The target is probable cyclic pyranopterin monophosphate synthase.

Target sequence: MPVFTHLDDDRARMVDVSAKGEVYRKAVATGTITLRPDTLSAIRDGTVVKGNVLATARVAATLAIKDTPRLIPMCHAIPVHGIDITFDYTKTGITATVTVISAGKTGVEMEALVGVSTALLTIWDMVKSAEKDEKGQYPVTGISDIRVLEKVKQDL

Starting binder sequence: GKSKEADIDLFLLFSKVDKMNAEQFVKFLKDMDKYLKENQGKEDWKFKGFKFYDKEAFIAAINVLKKILYRRFGIKL

Folding the sequences together gives this model.
């Protein structure tokens, strides 16, 4: 079974260890959560009581990527050979970007989308007490623009 | 990237944990807690061959794994 440790080098490594007939597949997905300024500051400063928000979101996203067929029942289990999860602050929120690499028979955009979605939901859950108003509503918080940025299919 | 190794390693860690029985899982978590205590000031966080981004990533992994242990086996650590 191929084991990949670097996304920059993954194609070369897949050629070195790949079974003949496997196809390199990559998908990149992104999405954004809008948050209150005070919440963004707390995330940056690591002062959220439940724990480090982005660290927890990364763990949750990775677990969700692994469990994609349990969440999206028509998806089949696939071999995952590379994962990259990054977070970027915007003026009003956080953008998550998830890359998934597989040497397999199907595209991995659903895994990337599941990773993004779960990362953003985890951020929401970790900070929800700070985001609620006095009536228990979320006047600011929203997830938007979940999309596939790139798909690559390449014979090895 | 060096930091990207942590994401795939965490995926592999979850795959390993899926195969553990209750005793193995409890021991794995106790070993993680021991590693955390003994490596507080370290910059390189590698546990049983699995690379982690940093201390906070390691703590987050412990917290999630404790939830999984409870869900699967009813054991609260």
């Amino acid at each position: 079974m191929p084991v990949f440790t670097h996304l920059d080098d993954d194609r070369a490594r897949m050629v070195d260890v790949s079974a003949k007939g496997e196809v390199y597949r990559k998908a990149v997905a992104t999405g954004t959560i809008t948050l209150r300024p005070d919440t963004l500051s707390a995330i940056r400063d690591g002062t959220v009581v439940k724990g480090n928000v982005l660290a927890t979101a990364r763990v949750a996203a990775t677990l969700a990527i692994k469990d994609t067929p349990r969440l999206i029942p028509m998806c089949h289990a696939i071999p995952v050979h590379g994962i990259d999860i990054t977070f970027d602050y915007t003026k009003t929120g956080i953008t998550a970007t998830v890359t998934v690499i597989s040497a397999g028979k199907t595209g991995v955009e659903m895994e990337a989308l599941v990773g993004v979605s779960t990362a953003l939901l985890t951020i929401w859950d970790m900070v929800k007490s700070a985001e609620k108003d006095e009536k228990g509503q979320y006047p600011v918080t929203g997830i938007s623009d979940i999309r596939v940025l790139e798909k690559v299919k390449q014979d090895l | 990237g060096k930091s990207k190794e942590a994401d795939i390693d965490l995926f592999l860690l979850f795959s390993k944990v899926d195969k553990m029985n209750a005793e193995q899982f409890v021991k794995f978590l106790k070993d993680m807690d021991k590693y955390l205590k003994e490596n507080q000031g370290k910059e390189d966080w590698k546990f049983k061959g699995f690379k982690f981004y940093d201390k906070e990533a390691f703590i987050a992994a412990i917290n999630v794994l404790k939830k999984i242990l409870y869900r699967r086996f009813g054991i609260k650590l």

All structures and effects on binding described here are computed, and none has been tested experimentally.

## Candidate 1

With E5I, D7M and E56L, predicted binding comes out far weaker than for the starting design, which remains the parent. Binder Met7 still touches target Arg58 and Ile83, but lacks the aspartate's salt bridge to target Arg58 and hydrogen bond to the backbone of target Ile85. Binder Ile5 loses target His6, and binder Leu56 only grazes target Asn52. The lost polar bonds are a plausible cause, although no replacement is isolated.

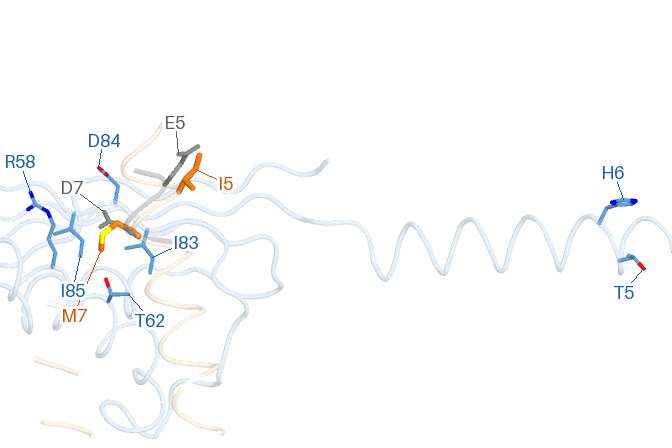
D7M and E5I near target His6, Arg58 and Ile85, with old side chains gray, new ones orange and target residues blue. Throughout, dashed lines are the polar contacts of just the one model drawn; the discussion ignores those that don't recur across predictions.

## Candidate 2

With K4A and F11Y in place, the target is predicted to be engaged better than by the parent. Binder Ala4 keeps the lysine's contact with target Asp84, while binder Tyr11 keeps target Lys66, Val80 and Ile83 but leaves Ile65. Binder Ile68, in helix 3, now meets target Leu63. This added nonpolar packing may help, but neither replacement can be credited alone. Both are carried forward.

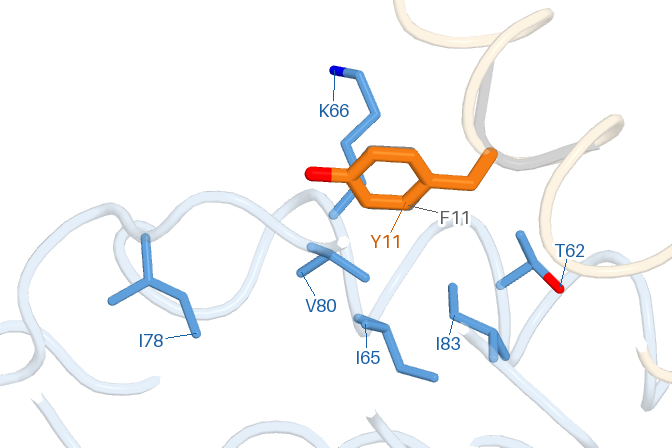
F11Y beside target Ile65, Lys66, Val80 and Ile83.

## Candidate 3

Bearing I8Y and I68Y, the binder is predicted to bind less strongly. Binder Tyr8 preserves the packing against target Val80, His81 and Gly82 and adds a hydrogen bond to the Val80 backbone. Binder Tyr68 loses the isoleucine's contact with target Leu63, which may outweigh that bond. The parent is retained.

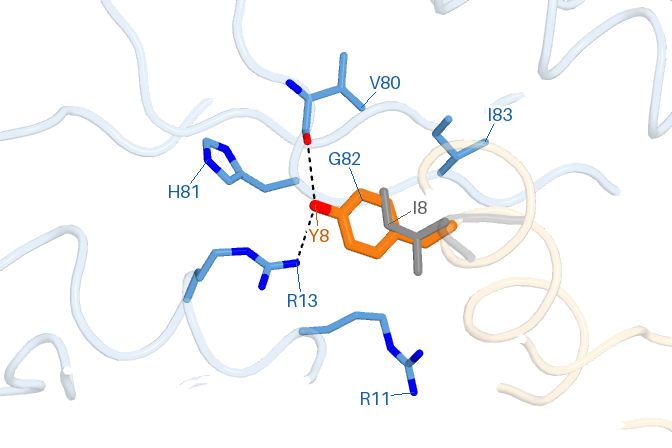
I8Y beside target Val80, His81 and Gly82.

## Candidate 4

With S3Q, computed binding is weaker than for the parent. Binder Ser3 hydrogen-bonds to target Asp84, whereas the longer glutamine lies against target Arg58 instead. The short hydroxyl side chain appears better placed for this bond, and it stays.

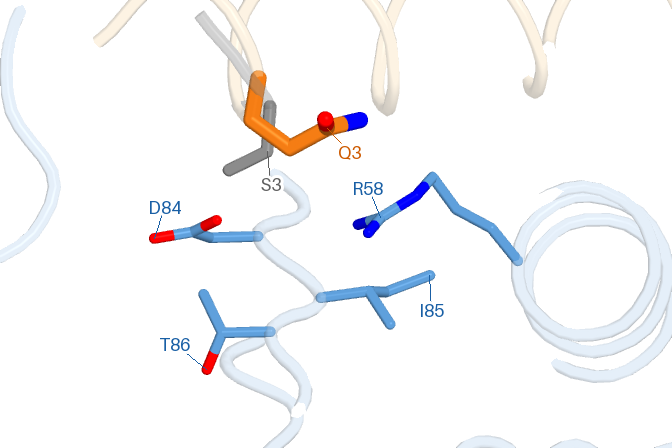
S3Q near target Arg58 and Asp84.

## Candidate 5

With D7Q, A57Y and A61V in place, modeled engagement is worse than for the parent. Binder Gln7 hydrogen-bonds to target Thr62 but gives up the bonds to target Arg58 and Ile85. In binder helix 3, both enlarged side chains pack against target Val59, and the tyrosine also reaches target Arg58. The added packing may not repay the lost bonds, and the set is dropped.

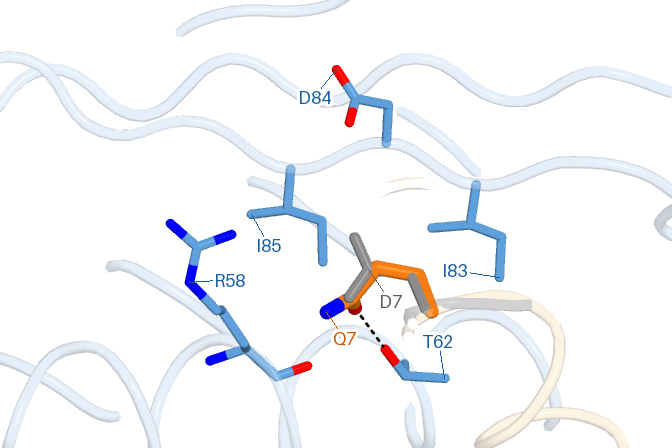
D7Q among target Arg58, Thr62 and Ile85.

## Candidate 6

Bearing V64R, the binder is expected to bind far less strongly. Binder Val64 rests against target Val59, a nonpolar pairing that probably accommodates a long, charged side chain poorly. The variant cannot be placed reliably on the target, so its contacts are unknown. Valine stays.

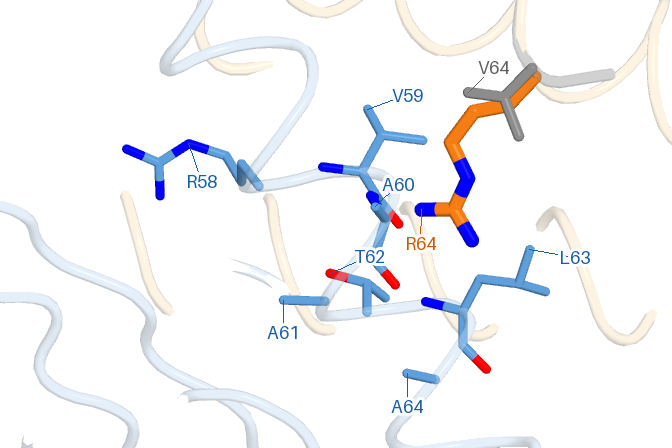
V64R laid onto the parent's pose, near target Val59 and Leu63.

## Candidate 7

With D7W, predicted binding comes out far weaker than for the parent. The indole touches target Arg58, Val59 and Ile83 but makes neither the salt bridge nor the backbone hydrogen bond. Binder Ala4 and Ile8 also lose target Asp84 and Gly82, respectively. This single replacement, which is rejected, suggests that bulk cannot substitute for the aspartate's compact carboxylate.

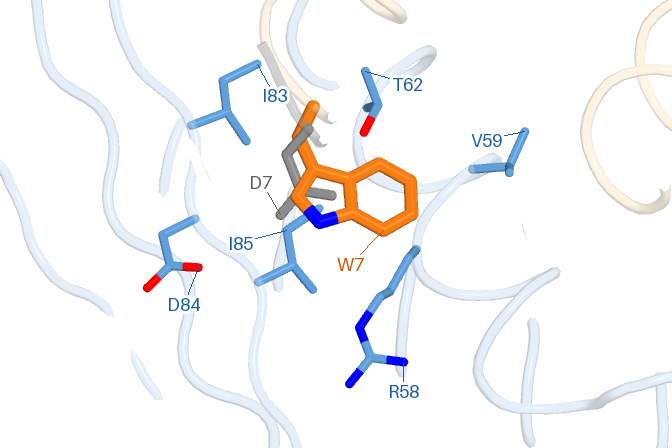
D7W among target Arg58, Val59, Ile83 and Ile85.

## Candidate 8

With Y11T in place, the target is predicted to be engaged far worse than by the parent. Binder Tyr11 spans target Lys66, Val80 and Ile83, whereas threonine reaches only Lys66. Binder Ile68 also parts from target Leu63. Threonine seems too short to cover the hydrophobic patch, so the ring is kept.

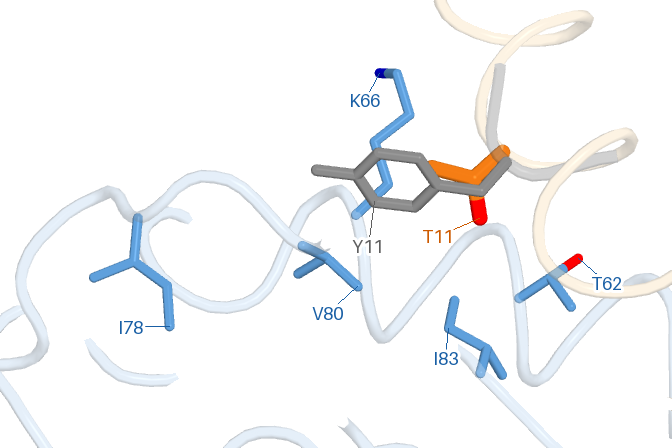
Y11T near target Lys66, Val80 and Ile83.

## Candidate 9

Bearing S3W, D7W and D18Q, the binder is computed to bind far less strongly. Both tryptophans lean on target Arg58, but the polar bonds to target Arg58, Asp84 and Ile85 disappear. Binder Gln18 offers target Lys66 a hydrogen bond in place of a salt bridge. D7W is damaging alone, so the others' effects are unresolved. None is kept.

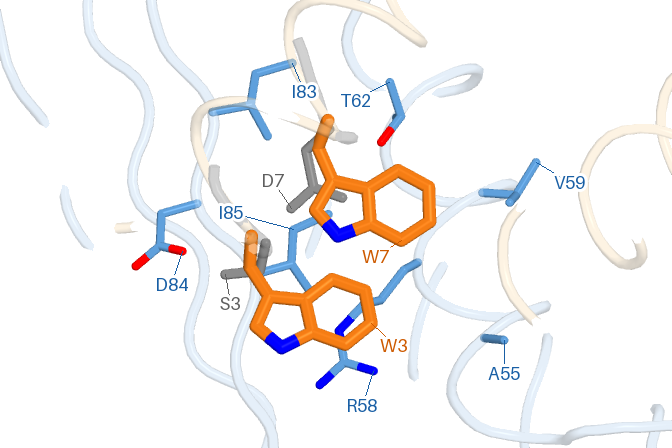
D7W and S3W near target Arg58, Val59 and Asp84.

## Candidate 10

With A4R and S15W, predicted binding is about equal to that of the parent, which stands. Binder Arg4 only brushes target Asp84, where alanine packed, while binder Trp15 meets target Lys66 more fully than serine. The binder shifts, its Tyr53 gaining a hydrogen bond to target Arg58 and its Ala60 leaving target Thr56. Gains and losses may cancel.

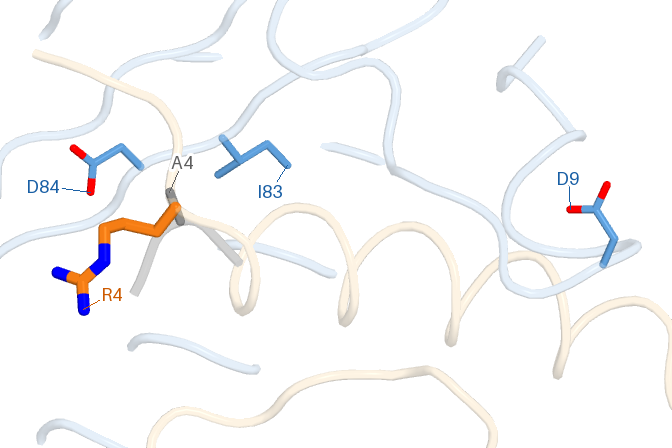
A4R near target Ile83 and Asp84.

## Candidate 11

With I8G and A61W in place, modeled engagement is far worse than for the parent. Lacking a side chain, binder Gly8 abandons target Val80, His81 and Gly82. Binder Trp61 gains packing against target Val59, but binder Leu10 loses target Val59 and Thr62, and binder Ile68 loses target Leu63. Glycine may also loosen helix 1, and tryptophan may crowd the interface. Both are discarded.

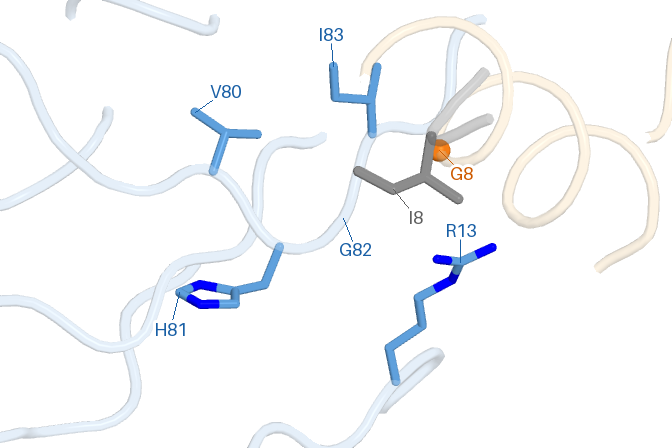
I8G beside target Val80, His81, Gly82 and Ile83.

## Candidate 12

Bearing D9A and A60D, the binder is predicted to bind far less strongly. Binder position 9 has no lasting target contact in either form. Binder Ala60 fits against target Ala55 and Thr56, which aspartate merely skims. A charge may be poorly tolerated at this close approach, although an indirect effect of D9A is possible. The parent stands.

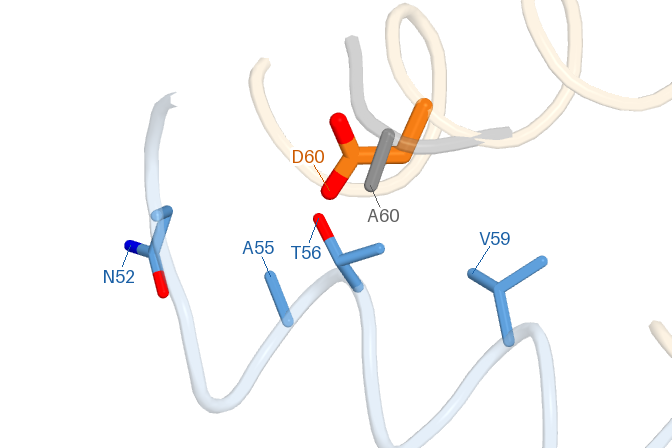
A60D near target Asn52, Ala55, Thr56 and Val59.

## Candidate 13

With I8Y alone, predicted binding comes out stronger than for the parent. Binder Tyr8 covers target Val80, His81 and Gly82 as isoleucine does, and its extra hydrogen bond to the Val80 backbone probably supplies the gain. The comparison implicates I68Y in the loss seen with candidate 3. This design becomes the parent.

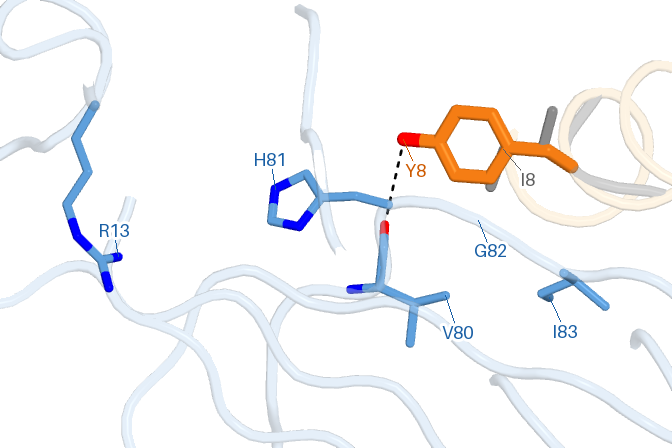
I8Y with target Val80, His81, Gly82 and Ile83.

## Candidate 14

With Y8N and Y53V in place, the target is expected to be engaged less well than by the parent. Binder Asn8 hydrogen-bonds to the backbone of target Ile83 and keeps Gly82, but releases Val80 and His81. In a binder loop, Val53 loses the tyrosine's contact with target Arg58. Either loss of aromatic packing could be responsible, and both tyrosines stay.

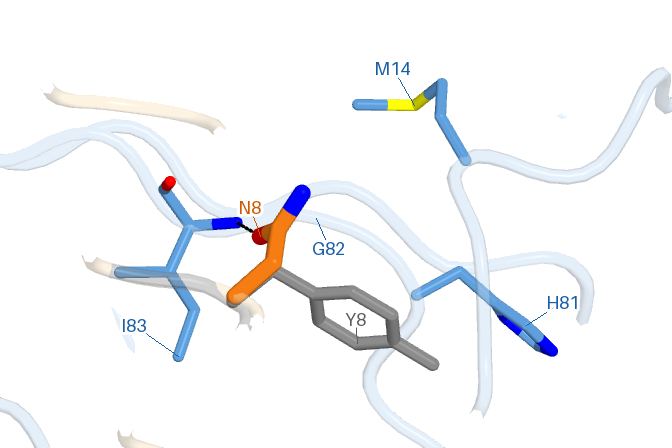
Y8N near target His81, Gly82 and Ile83, with the parent laid onto the new pose.

## Candidate 15

Bearing D7P and V64L, the binder is computed to bind far less strongly. Binder Pro7 touches only target Ile83, forfeiting both polar bonds and possibly distorting helix 1. Binder Leu64 reaches target Leu63 as well as Val59, while binder Ile68 loses that leucine. Proline is the likelier cause, given the earlier results at this position, but neither replacement is kept.

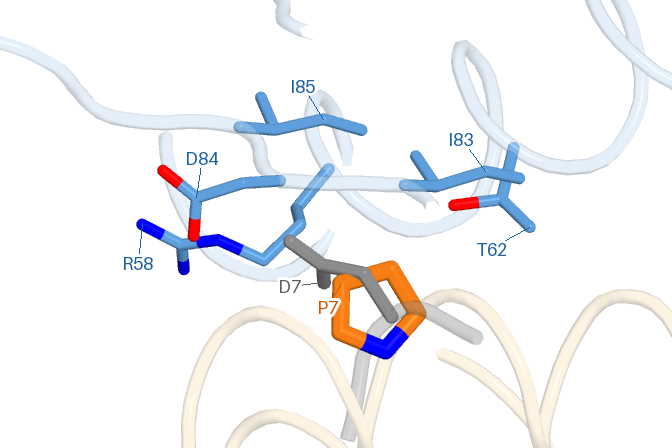
D7P among target Arg58, Ile83 and Ile85.

## Candidate 16

With F14V, modeled binding is weaker than for the parent. Binder Phe14 lies across Val59, Thr62, Leu63 and Lys66 of the target helix, and valine retains only Leu63 and Lys66. The ring's reach across helical turns appears to matter, and it is retained.

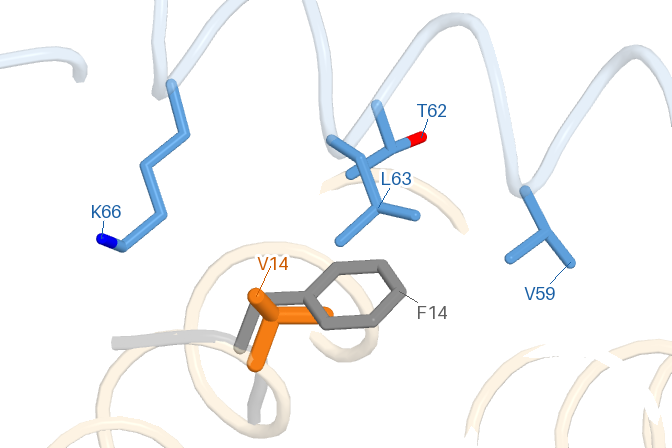
F14V facing target Val59, Thr62, Leu63 and Lys66.

## Candidate 17

With L12Q and S15E in place, the target is predicted to be engaged about as well as by the parent. Binder position 12 makes no stable target contact either way. Binder Glu15 forms a salt bridge with target Lys66, which serine hardly reaches. The contacts do not explain the lack of gain, and the parent is unchanged.

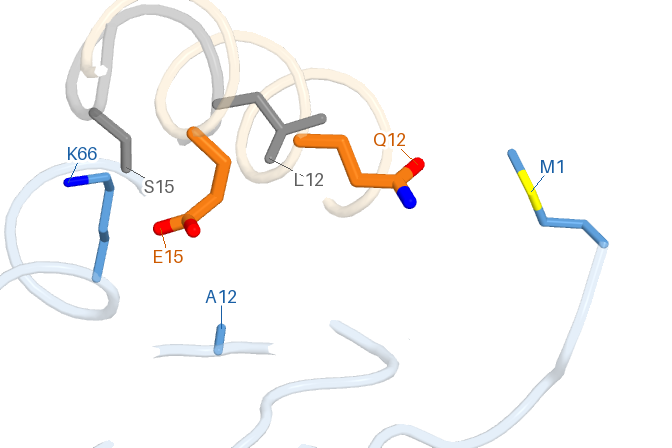
S15E and L12Q with target Met1, Ala12 and Lys66.

## Candidate 18

Bearing S15K, A57V and N63K, the binder is predicted to bind more strongly. Binder Lys15 and Val57 turn marginal contacts into packing against target Lys66 and Ala55, respectively. Binder Lys63 newly brushes target Lys50 and Gly51, and binder Asp18 adds packing against target Lys66. Since the new lysines approach like charges, closer packing seems the likelier explanation, although individual contributions are unresolved. All three are carried forward.

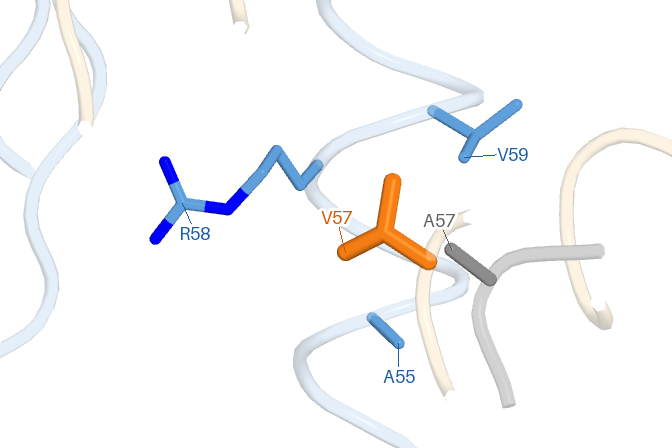
A57V near target Ala55, Arg58 and Val59.

## Final design and target preferences

Candidate 18 is the best design overall. It carries K4A, I8Y, F11Y, S15K, A57V and N63K, has a confidently modeled interface, and is predicted to bind far better than the starting design.

Final binder sequence: GKSAEADYDLYLLFKKVDKMNAEQFVKFLKDMDKYLKENQGKEDWKFKGFKFYDKEVFIAAIKVLKKILYRRFGIKL

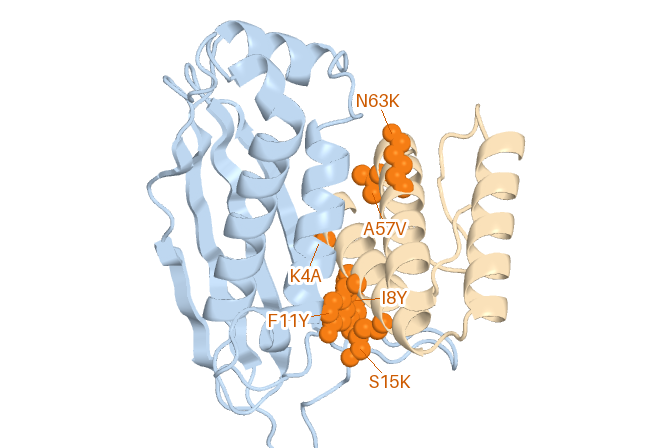
The final complex, with the target pale blue, the binder pale orange and side chains that differ from the start as orange spheres.

In binder helix 1, the predictions favor short polar side chains beside a row of aromatic rings. Binder Asp7 bonds to target Arg58 and the Ile85 backbone, and binder Ser3 to target Asp84. Binder Tyr8 and Tyr11 cover the target segment from Val80 to Ile83, while binder Phe14 spans the target helix.

In binder helix 3, they favor modest aliphatic side chains: Val57, Ala60, Val64 and Ile68, facing target Ala55, Thr56, Val59 and Leu63. Except at position 64, that evidence comes from combined replacements.

The predictions disfavor replacing binder Asp7, lengthening Ser3, shrinking the interface rings, and introducing charge at position 64 or, less certainly, 60. An added salt bridge or bulkier side chain does not by itself ensure better predicted binding.